# A minibinder against a helical patch of ferritin

The binder covers a patch of ferritin made of two helical stretches and the loop between them, where hydrophobic side chains lie among charged and polar ones.

Target sequence: MLSKTIEKALNEQIRIEAESSQVYLAMASWAENLGFEGIAQFMYAHSDEERQHMLKLVKFVNERGGHAIVSELSAPPTEFGSFKDMFQELFNHEIMVSKSINELVHITLEERDYATHNFLQWYVSEQIEEEALARNILDKINLIGDDKSGFYLFDNDIKQLITVEDTGEQI

Starting 80-residue binder: DPILELFREKIAKLEREFARLERRNDRNNARFALYVAQLAFEHYLAAVRAQGGASDADVAEARGLYERLADRIRRFLRRQ

Computed backbone of the complex, before any changes:
């Protein structure tokens, strides 16, 4: 059973993960509108992954006897500056999500909610990978610098960072 | 030659970035750095053609800088 404190904190995390999915979808749409197919495909896939992160929390809250809330989300931006700016925002967003996960883990330890603590270790591991992925992308952008044709290389290369999500079956 | 100077600076930056990637064993970005180095050298050659040429010595230096970095990255990628 979930305490009221844990249930509230998990519902806040549901909202955060849902916002991640929405902002990454906005990035995908923006990249596609600008004609960058590789970036768009990556961001569409990443948005879908963030939606799965949200659903995993929803299911856990309901299974533990809480009520998972589908709350209002703020509209994401419609423009993101340069692609360097967009991926910097992606990195900053993942850092914020990591901090929210760490805070949630801390709360579970204070309340001795070891079942929720154990559940959240998947998210701790995911955030390590998400931060590393975002850093990897920024490293690529830094390698190309101001070279405009280098973004053509980047747009093709980023496709190889798309992973088939293994939480379901290979489709 | 300003074109060669810009190219030297680009390669020096790539060398510093590759050193970091090598220390982290980041093979994916090392492969990407190789592509960026290739592109930089292709752009150097295009700029040389657009200005009507360059000395043989300048072109040889640029090629040497590129090939040295590319060979270093390729050796790293062949390890393991």
């Amino acid at each position: 059973m979930l305490s009221k404190t844990i249930e509230k904190a998990l519902n806040e995390q549901i909202r955060i993960e849902a916002e991640s999915s929405q902002v990454y979808l906005a990035m995908a749409s923006w990249a596609e509108n600008l004609g960058f197919e590789g970036i768009a495909q990556f961001m569409y896939a990443h948005s879908d992954e963030e939606r799965q992160h949200m659903l995993k929390l929803v299911k856990f809250v309901n299974e533990r006897g809480g009520h998972a809330i589908v709350s209002e989300l703020s509209a994401p931006p419609t423009e993101f500056g340069s692609f360097k700016d967009m991926f910097q925002e992606l990195f900053n967003h993942e850092i914020m999500v990591s901090k929210s996960i760490n805070e949630l883990v801390h709360i579970t330890l204070e309340e001795r909610d070891y079942a929720t603590h154990n559940f959240l270790q998947w998210y701790v591991s995911e955030q390590i990978e998400e931060e590393a992925l975002a850093r990897n992308i920024l490293d690529k952008i830094n390698l190309i610098g101001d070279d405009k044709s280098g973004f053509y290389l980047f747009d093709n290369d980023i496709k190889q960072l798309i992973t088939v999500e293994d939480t379901g079956e290979q489709i | 030659d300003p074109i060669l100077e810009l190219f030297r600076e680009k390669i020096a930056k790539l060398e510093r970035e590759f050193a970091r990637l090598e220390r982290r064993n980041d093979r994916n970005n090392a492969r990407f750095a190789l592509y960026v180095a290739q592109l930089a050298f292709e752009h150097y050659l295009a700029a040389v053609r657009a200005q009507g040429g360059a000395s043989d010595a300048d072109v040889a230096e640029a090629r040497g800088l590129y090939e040295r970095l590319a060979d270093r990255i390729r050796r790293f990628l062949r390890r393991q």

The target's Leu143, Ile144, Leu153 and Phe154 supply the hydrophobic surface, with Asp139, Lys140, Asp147 and Asp157 nearby. Below, residues numbered above 80 always belong to the target, and the rest to the binder. All structures and effects on binding come from a prediction model's assessment of the interface, not from measurement.

## Around the target's Asp139 and Lys140

Problem 1. What happens with lysine in place of the binder's Glu17, asparagine in place of Arg24 and isoleucine in place of Asn28?

Solution. Predicted affinity falls sharply. Originally, Glu17 on the first helix hydrogen-bonds to Asn142, Arg24 in the loop forms a salt bridge with Asp139, and Asn28 on the second helix hydrogen-bonds to Lys140. The variant cannot be placed reliably, so disruption of these links is only an inference.

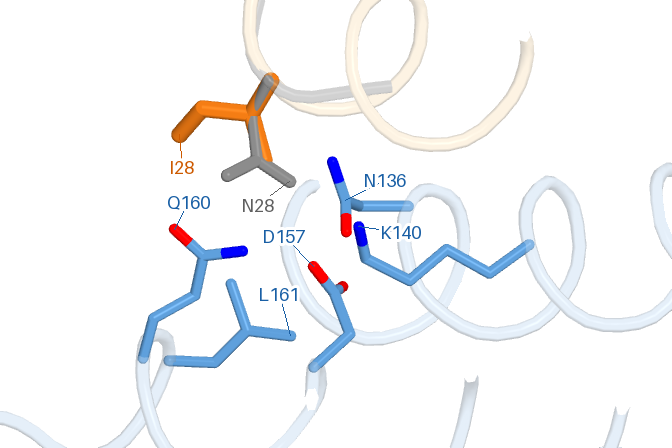
Isoleucine (orange) in place of Asn28 (gray), overlaid on the earlier pose near the target's Lys140 and Asp157 (blue). These views use one predicted model apiece and draw its polar contacts as dashes; the text counts only contacts that most of the models share.

Problem 2. What about histidine in place of Glu17, glutamate in place of Arg24 and threonine in place of Asn28?

Solution. The predicted loss is large, and the binding geometry is uncertain. The same polar links are at stake, and Glu24 may repel Asp139, which arginine attracts.

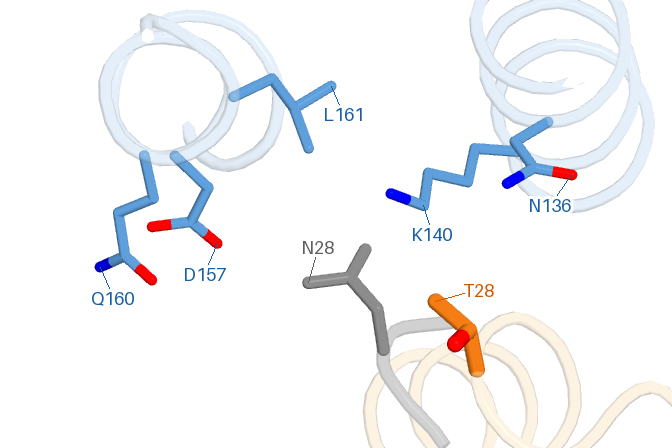
Threonine in place of Asn28, near the target's Asn136 and Lys140.

## The second helix and its neighbors

Problem 3. How does the binder fare with leucine in place of Phe32 and tryptophan in place of Tyr35?

Solution. Computed binding goes far down. Phe32 lies against Lys140, Leu143, Ile144, Leu153, Phe154 and Asp157, while Tyr35 meets Leu153. Leucine may underfill the ring's space, or tryptophan may crowd its edge, but no dependable structure settles this.

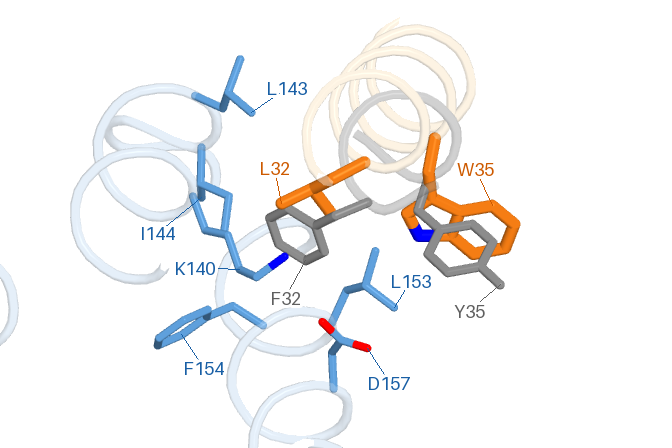
Leucine in place of Phe32 and tryptophan in place of Tyr35, near the target's Ile144, Leu153 and Phe154.

Problem 4. What follows from glutamate in place of Arg24, aspartate in place of Asn29 and arginine in place of Phe32?

Solution. This round is computed to be unfavorable. Asn29 originally hydrogen-bonds to Lys140 and the backbone of Asn136. The new contacts are unresolved, but acids near Asp139 and a charge on the hydrophobic patch are plausible costs.

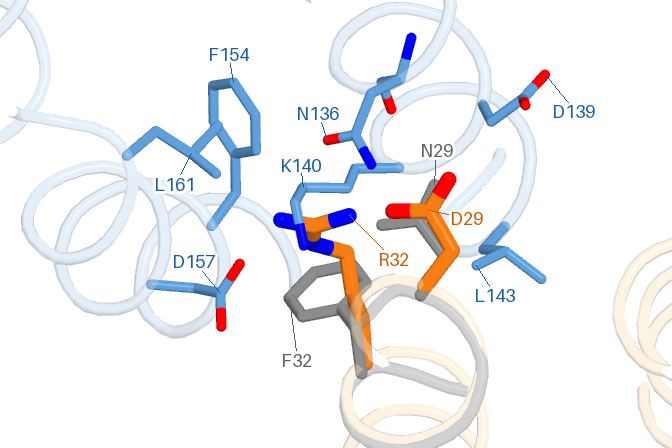
Arginine in place of Phe32 and aspartate in place of Asn29, overlaid on the earlier pose near the target's Asp139, Lys140 and Phe154.

Problem 5. What do methionine in place of Val36 and alanine in place of Leu39 do?

Solution. Predicted affinity falls steeply, with no trustworthy placement. Val36 originally rests against Leu143, and Leu39 against Ser149. Lengthening one while shortening the other may spoil the helix's fit.

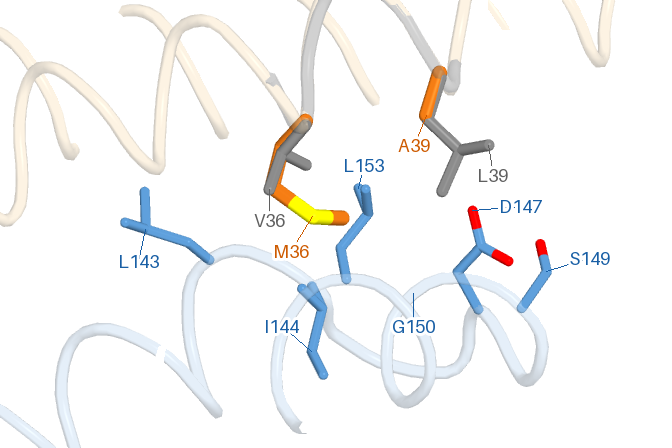
Methionine in place of Val36 and alanine in place of Leu39, overlaid on the earlier pose near the target's Leu143 and Ser149.

Problem 6. What results from tyrosine in place of both Lys13 and Asn29, with lysine in place of Leu39?

Solution. A large predicted loss follows. The first helix's Lys13 starts with a hydrogen bond to the backbone of Asn142. The variant's arrangement is unclear, though a bulky ring may not fit at position 29, and lysine may poorly replace leucine's nonpolar contact.

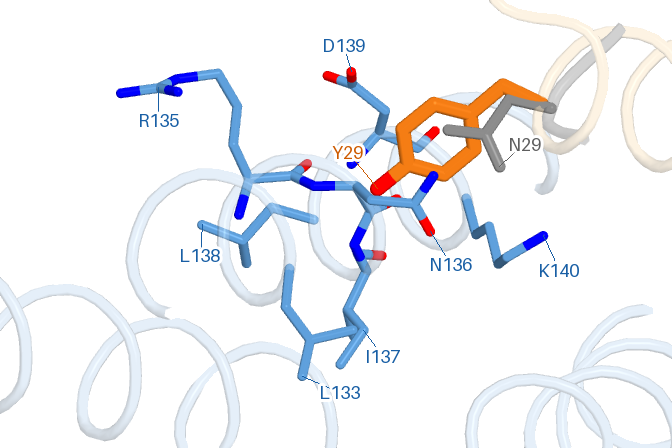
Tyrosine in place of Asn29, overlaid on the earlier pose near the target's Asn136, Asp139 and Lys140.

## Beside the target's Leu143

Problem 7. What is the effect of phenylalanine in place of Leu14 and glutamine in place of Asn28?

Solution. Computed binding goes down. Leu14, on the first helix, only grazes Leu143, while Asn28 bonds to Lys140. Both replacements keep the chemical character but add size, so fit may be the trouble, although their contacts cannot be assigned.

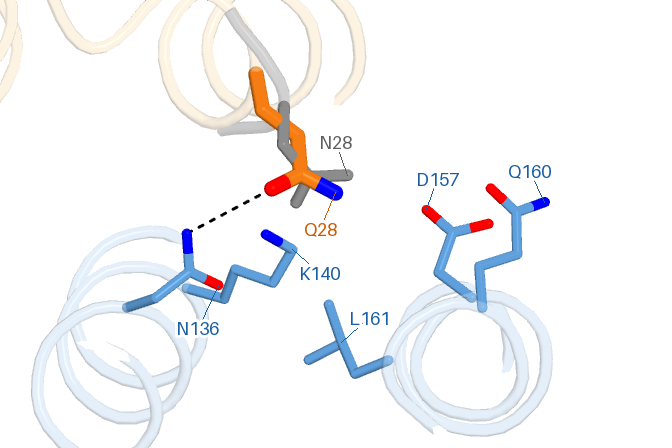
Glutamine in place of Asn28, near the target's Lys140 and Gln160.

Problem 8. How about aspartate in place of Glu17 and glutamine in place of Ala33?

Solution. The pair is computed to be unfavorable and yields no reliable complex. Both original residues lie against Leu143. Aspartate may fall short of Asn142, and glutamine may crowd a spot suited to alanine. The starting binder remains the best design so far.

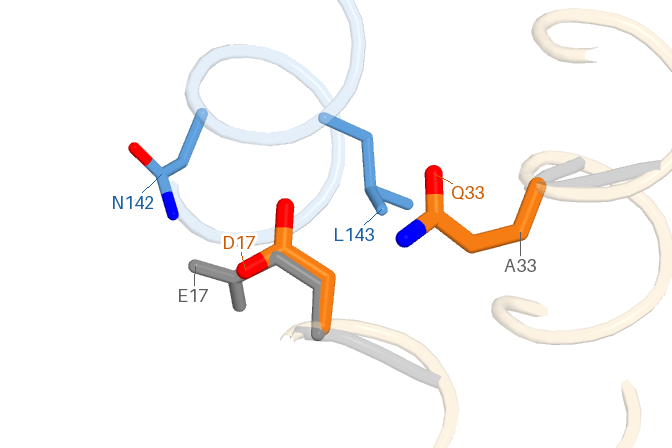
Aspartate in place of Glu17 and glutamine in place of Ala33, overlaid on the earlier pose beside the target's Asn142 and Leu143.

## The rim of the site

Problem 9. What happens with arginine in place of Tyr35 and asparagine in place of His43?

Solution. Predicted affinity rises, and both second-helix changes are kept. Arg35 preserves the contact with Leu153 and adds a salt bridge to Asp157, as suits a hydrocarbon stem with a charged tip. Asn43 retains histidine's hydrogen bond to Ser149 but not the one to Asp147. The bridge may help, but neither change is tested alone.

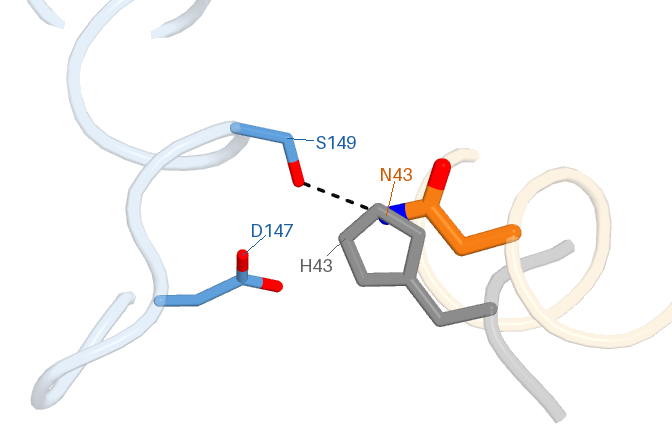
Asparagine in place of His43, near the target's Asp147 and Ser149.

Problem 10. What do leucine in place of Asn25 and phenylalanine in place of Leu65 do?

Solution. They bring a predicted gain and are carried forward. In the loop, Leu25 brushes Leu143, whereas asparagine has no steady partner. Position 65, on the third helix, makes no lasting target contact either way.

Elsewhere, Asp26 trades its proximity to the like-charged Asp139 for a hydrogen bond to Asn136, Arg24 settles against Arg135 and Glu17 against Asn142, while Lys13 loses its backbone bond. The benefit may therefore be indirect.

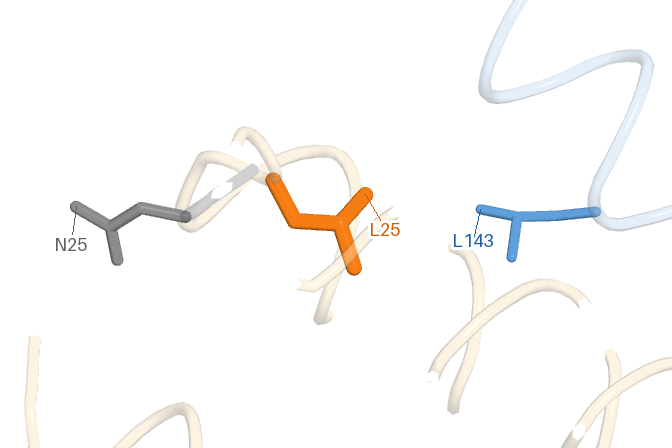
Leucine in place of Asn25 beside the target's Leu143, with the old binder overlaid on the new pose.

Problem 11. What follows from threonine in place of Asn29, methionine in place of Ala40 and phenylalanine in place of Arg72?

Solution. Computed binding goes up, and all three join the best design so far. Thr29 stays against Lys140 without asparagine's hydrogen bonds, suggesting those are dispensable. On the second helix, Met40 reaches Asp147 in the target's loop, perhaps filling space that alanine leaves empty. Position 72 has no steady contact before or after, and the credit cannot be divided.

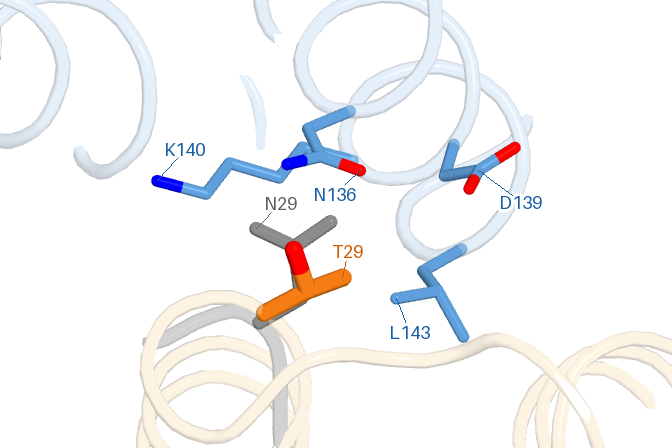
Threonine in place of Asn29, near the target's Asn136 and Lys140.

## Along both contacting helices

Problem 12. How does the binder fare with histidine in place of Arg20 and tyrosine in place of Leu39?

Solution. Predicted affinity falls sharply. His20 gives up arginine's faint contact with Asn142, Tyr39 meets Ser149 and Leu153 just as leucine does, and Thr29 loses contact with Lys140. The larger ring may shift the helix, but the contacts do not explain so large a drop.

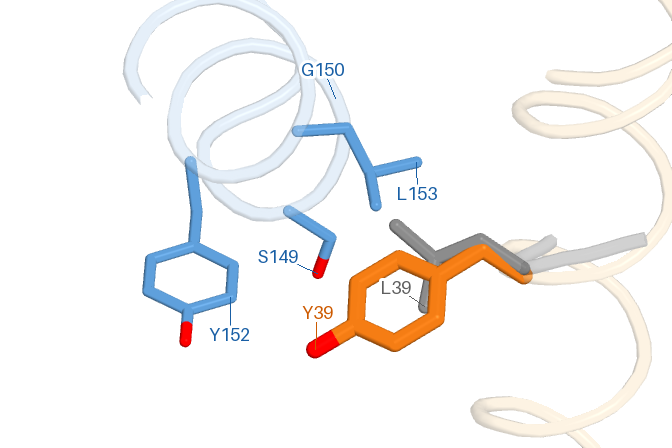
Tyrosine in place of Leu39, near the target's Ser149 and Leu153.

Problem 13. What about arginine in place of Lys10, histidine in place of Asn28 and alanine in place of Met40?

Solution. The round is computed to be strongly unfavorable. His28 keeps the hydrogen bond to Lys140 and adds one to Gln160. However, Lys10's salt bridge to Asp147 becomes a glancing contact, and Ala40 cannot reach that aspartate. Loosening the hold on the target's loop plausibly outweighs the added bond.

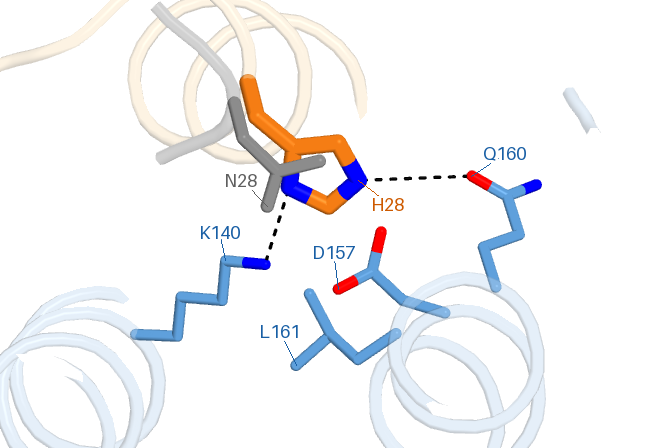
Histidine in place of Asn28, near the target's Lys140 and Gln160.

Problem 14. What is the effect of leucine in place of Ala30 and arginine in place of Asn43?

Solution. Computed binding goes down. Neither residue at position 30 steadily engages the target. Arg43 keeps the bond to Ser149 and also leans on it, and Leu25 gains contact with Asp139, but Met40 parts from Asp147. The long arginine may unsettle this end of the interface.

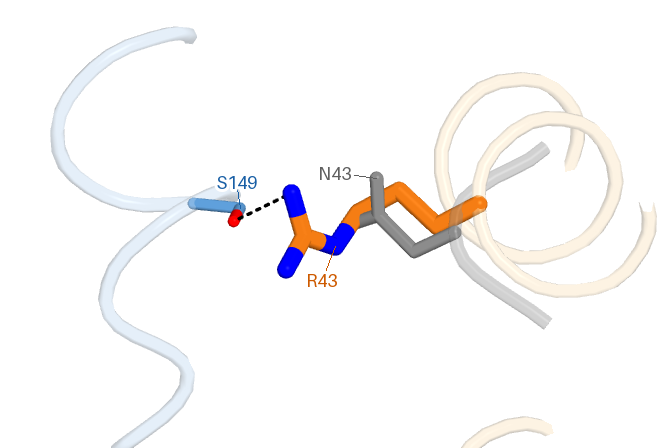
Arginine in place of Asn43, beside the target's Ser149.

Problem 15. What results from aspartate in place of Glu17 and tyrosine in place of Leu21?

Solution. The result is a predicted loss. Tyr21 adds Asn142 to leucine's contacts with Asp139 and Leu143, but the shorter Asp17 only skims Asn142 and Leu143. Although Lys13 and Leu25 gain contacts, Ala33, Val36 and Met40 lose theirs with Leu143, Ile144 and Asp147 respectively, suggesting a less snug second helix.

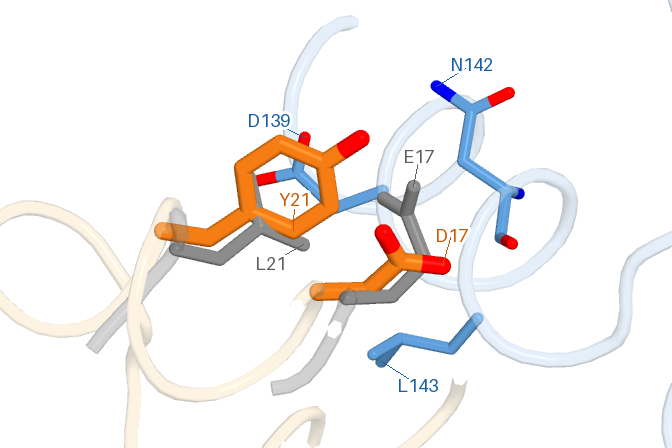
Tyrosine in place of Leu21 and aspartate in place of Glu17, near the target's Asp139, Asn142 and Leu143.

## The whole interface

The best design overall combines the changes of rounds 9, 10 and 11, with a confidently modelled interface and a large predicted gain over the start.

Final sequence: DPILELFREKIAKLEREFARLERRLDRNTARFALRVAQLMFENYLAAVRAQGGASDADVAEARGFYERLADFIRRFLRRQ

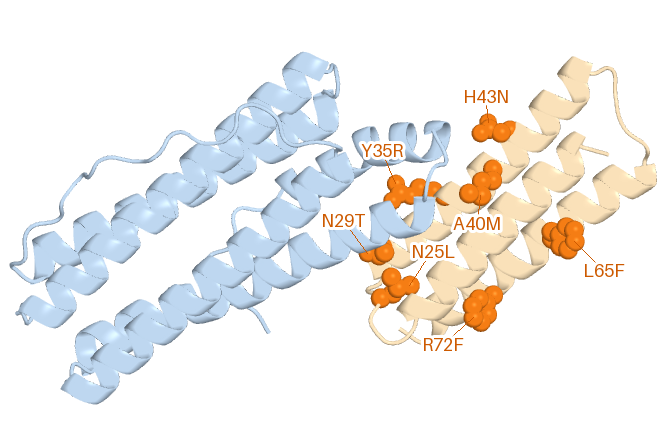
The final complex, with ferritin pale blue, the binder pale orange and side chains that differ from the start as orange spheres.

The predictions favor a nonpolar center: the binder's aromatic Phe32 against Ile144, Leu153 and Phe154, compact Val36 and Leu39 alongside, and Leu14, Phe18, Leu21 and small Ala33 around Leu143. At the rim, they favor positive side chains facing the target's aspartates, pairing Lys10 with Asp147, Lys13 with Asp146, Arg24 with Asp139 and Arg35 with Asp157. They also favor the reach of Glu17 and Met40, with small polar residues at 28, 29 and 43.

Because changes always come in groups, the cautions are inferences. The predictions argue against removing the ring at 32, placing an acid at 24, shortening 17, adding bulk at 29, 33 or 39, and gaining peripheral contacts at the expense of the hold on the target's Asp147.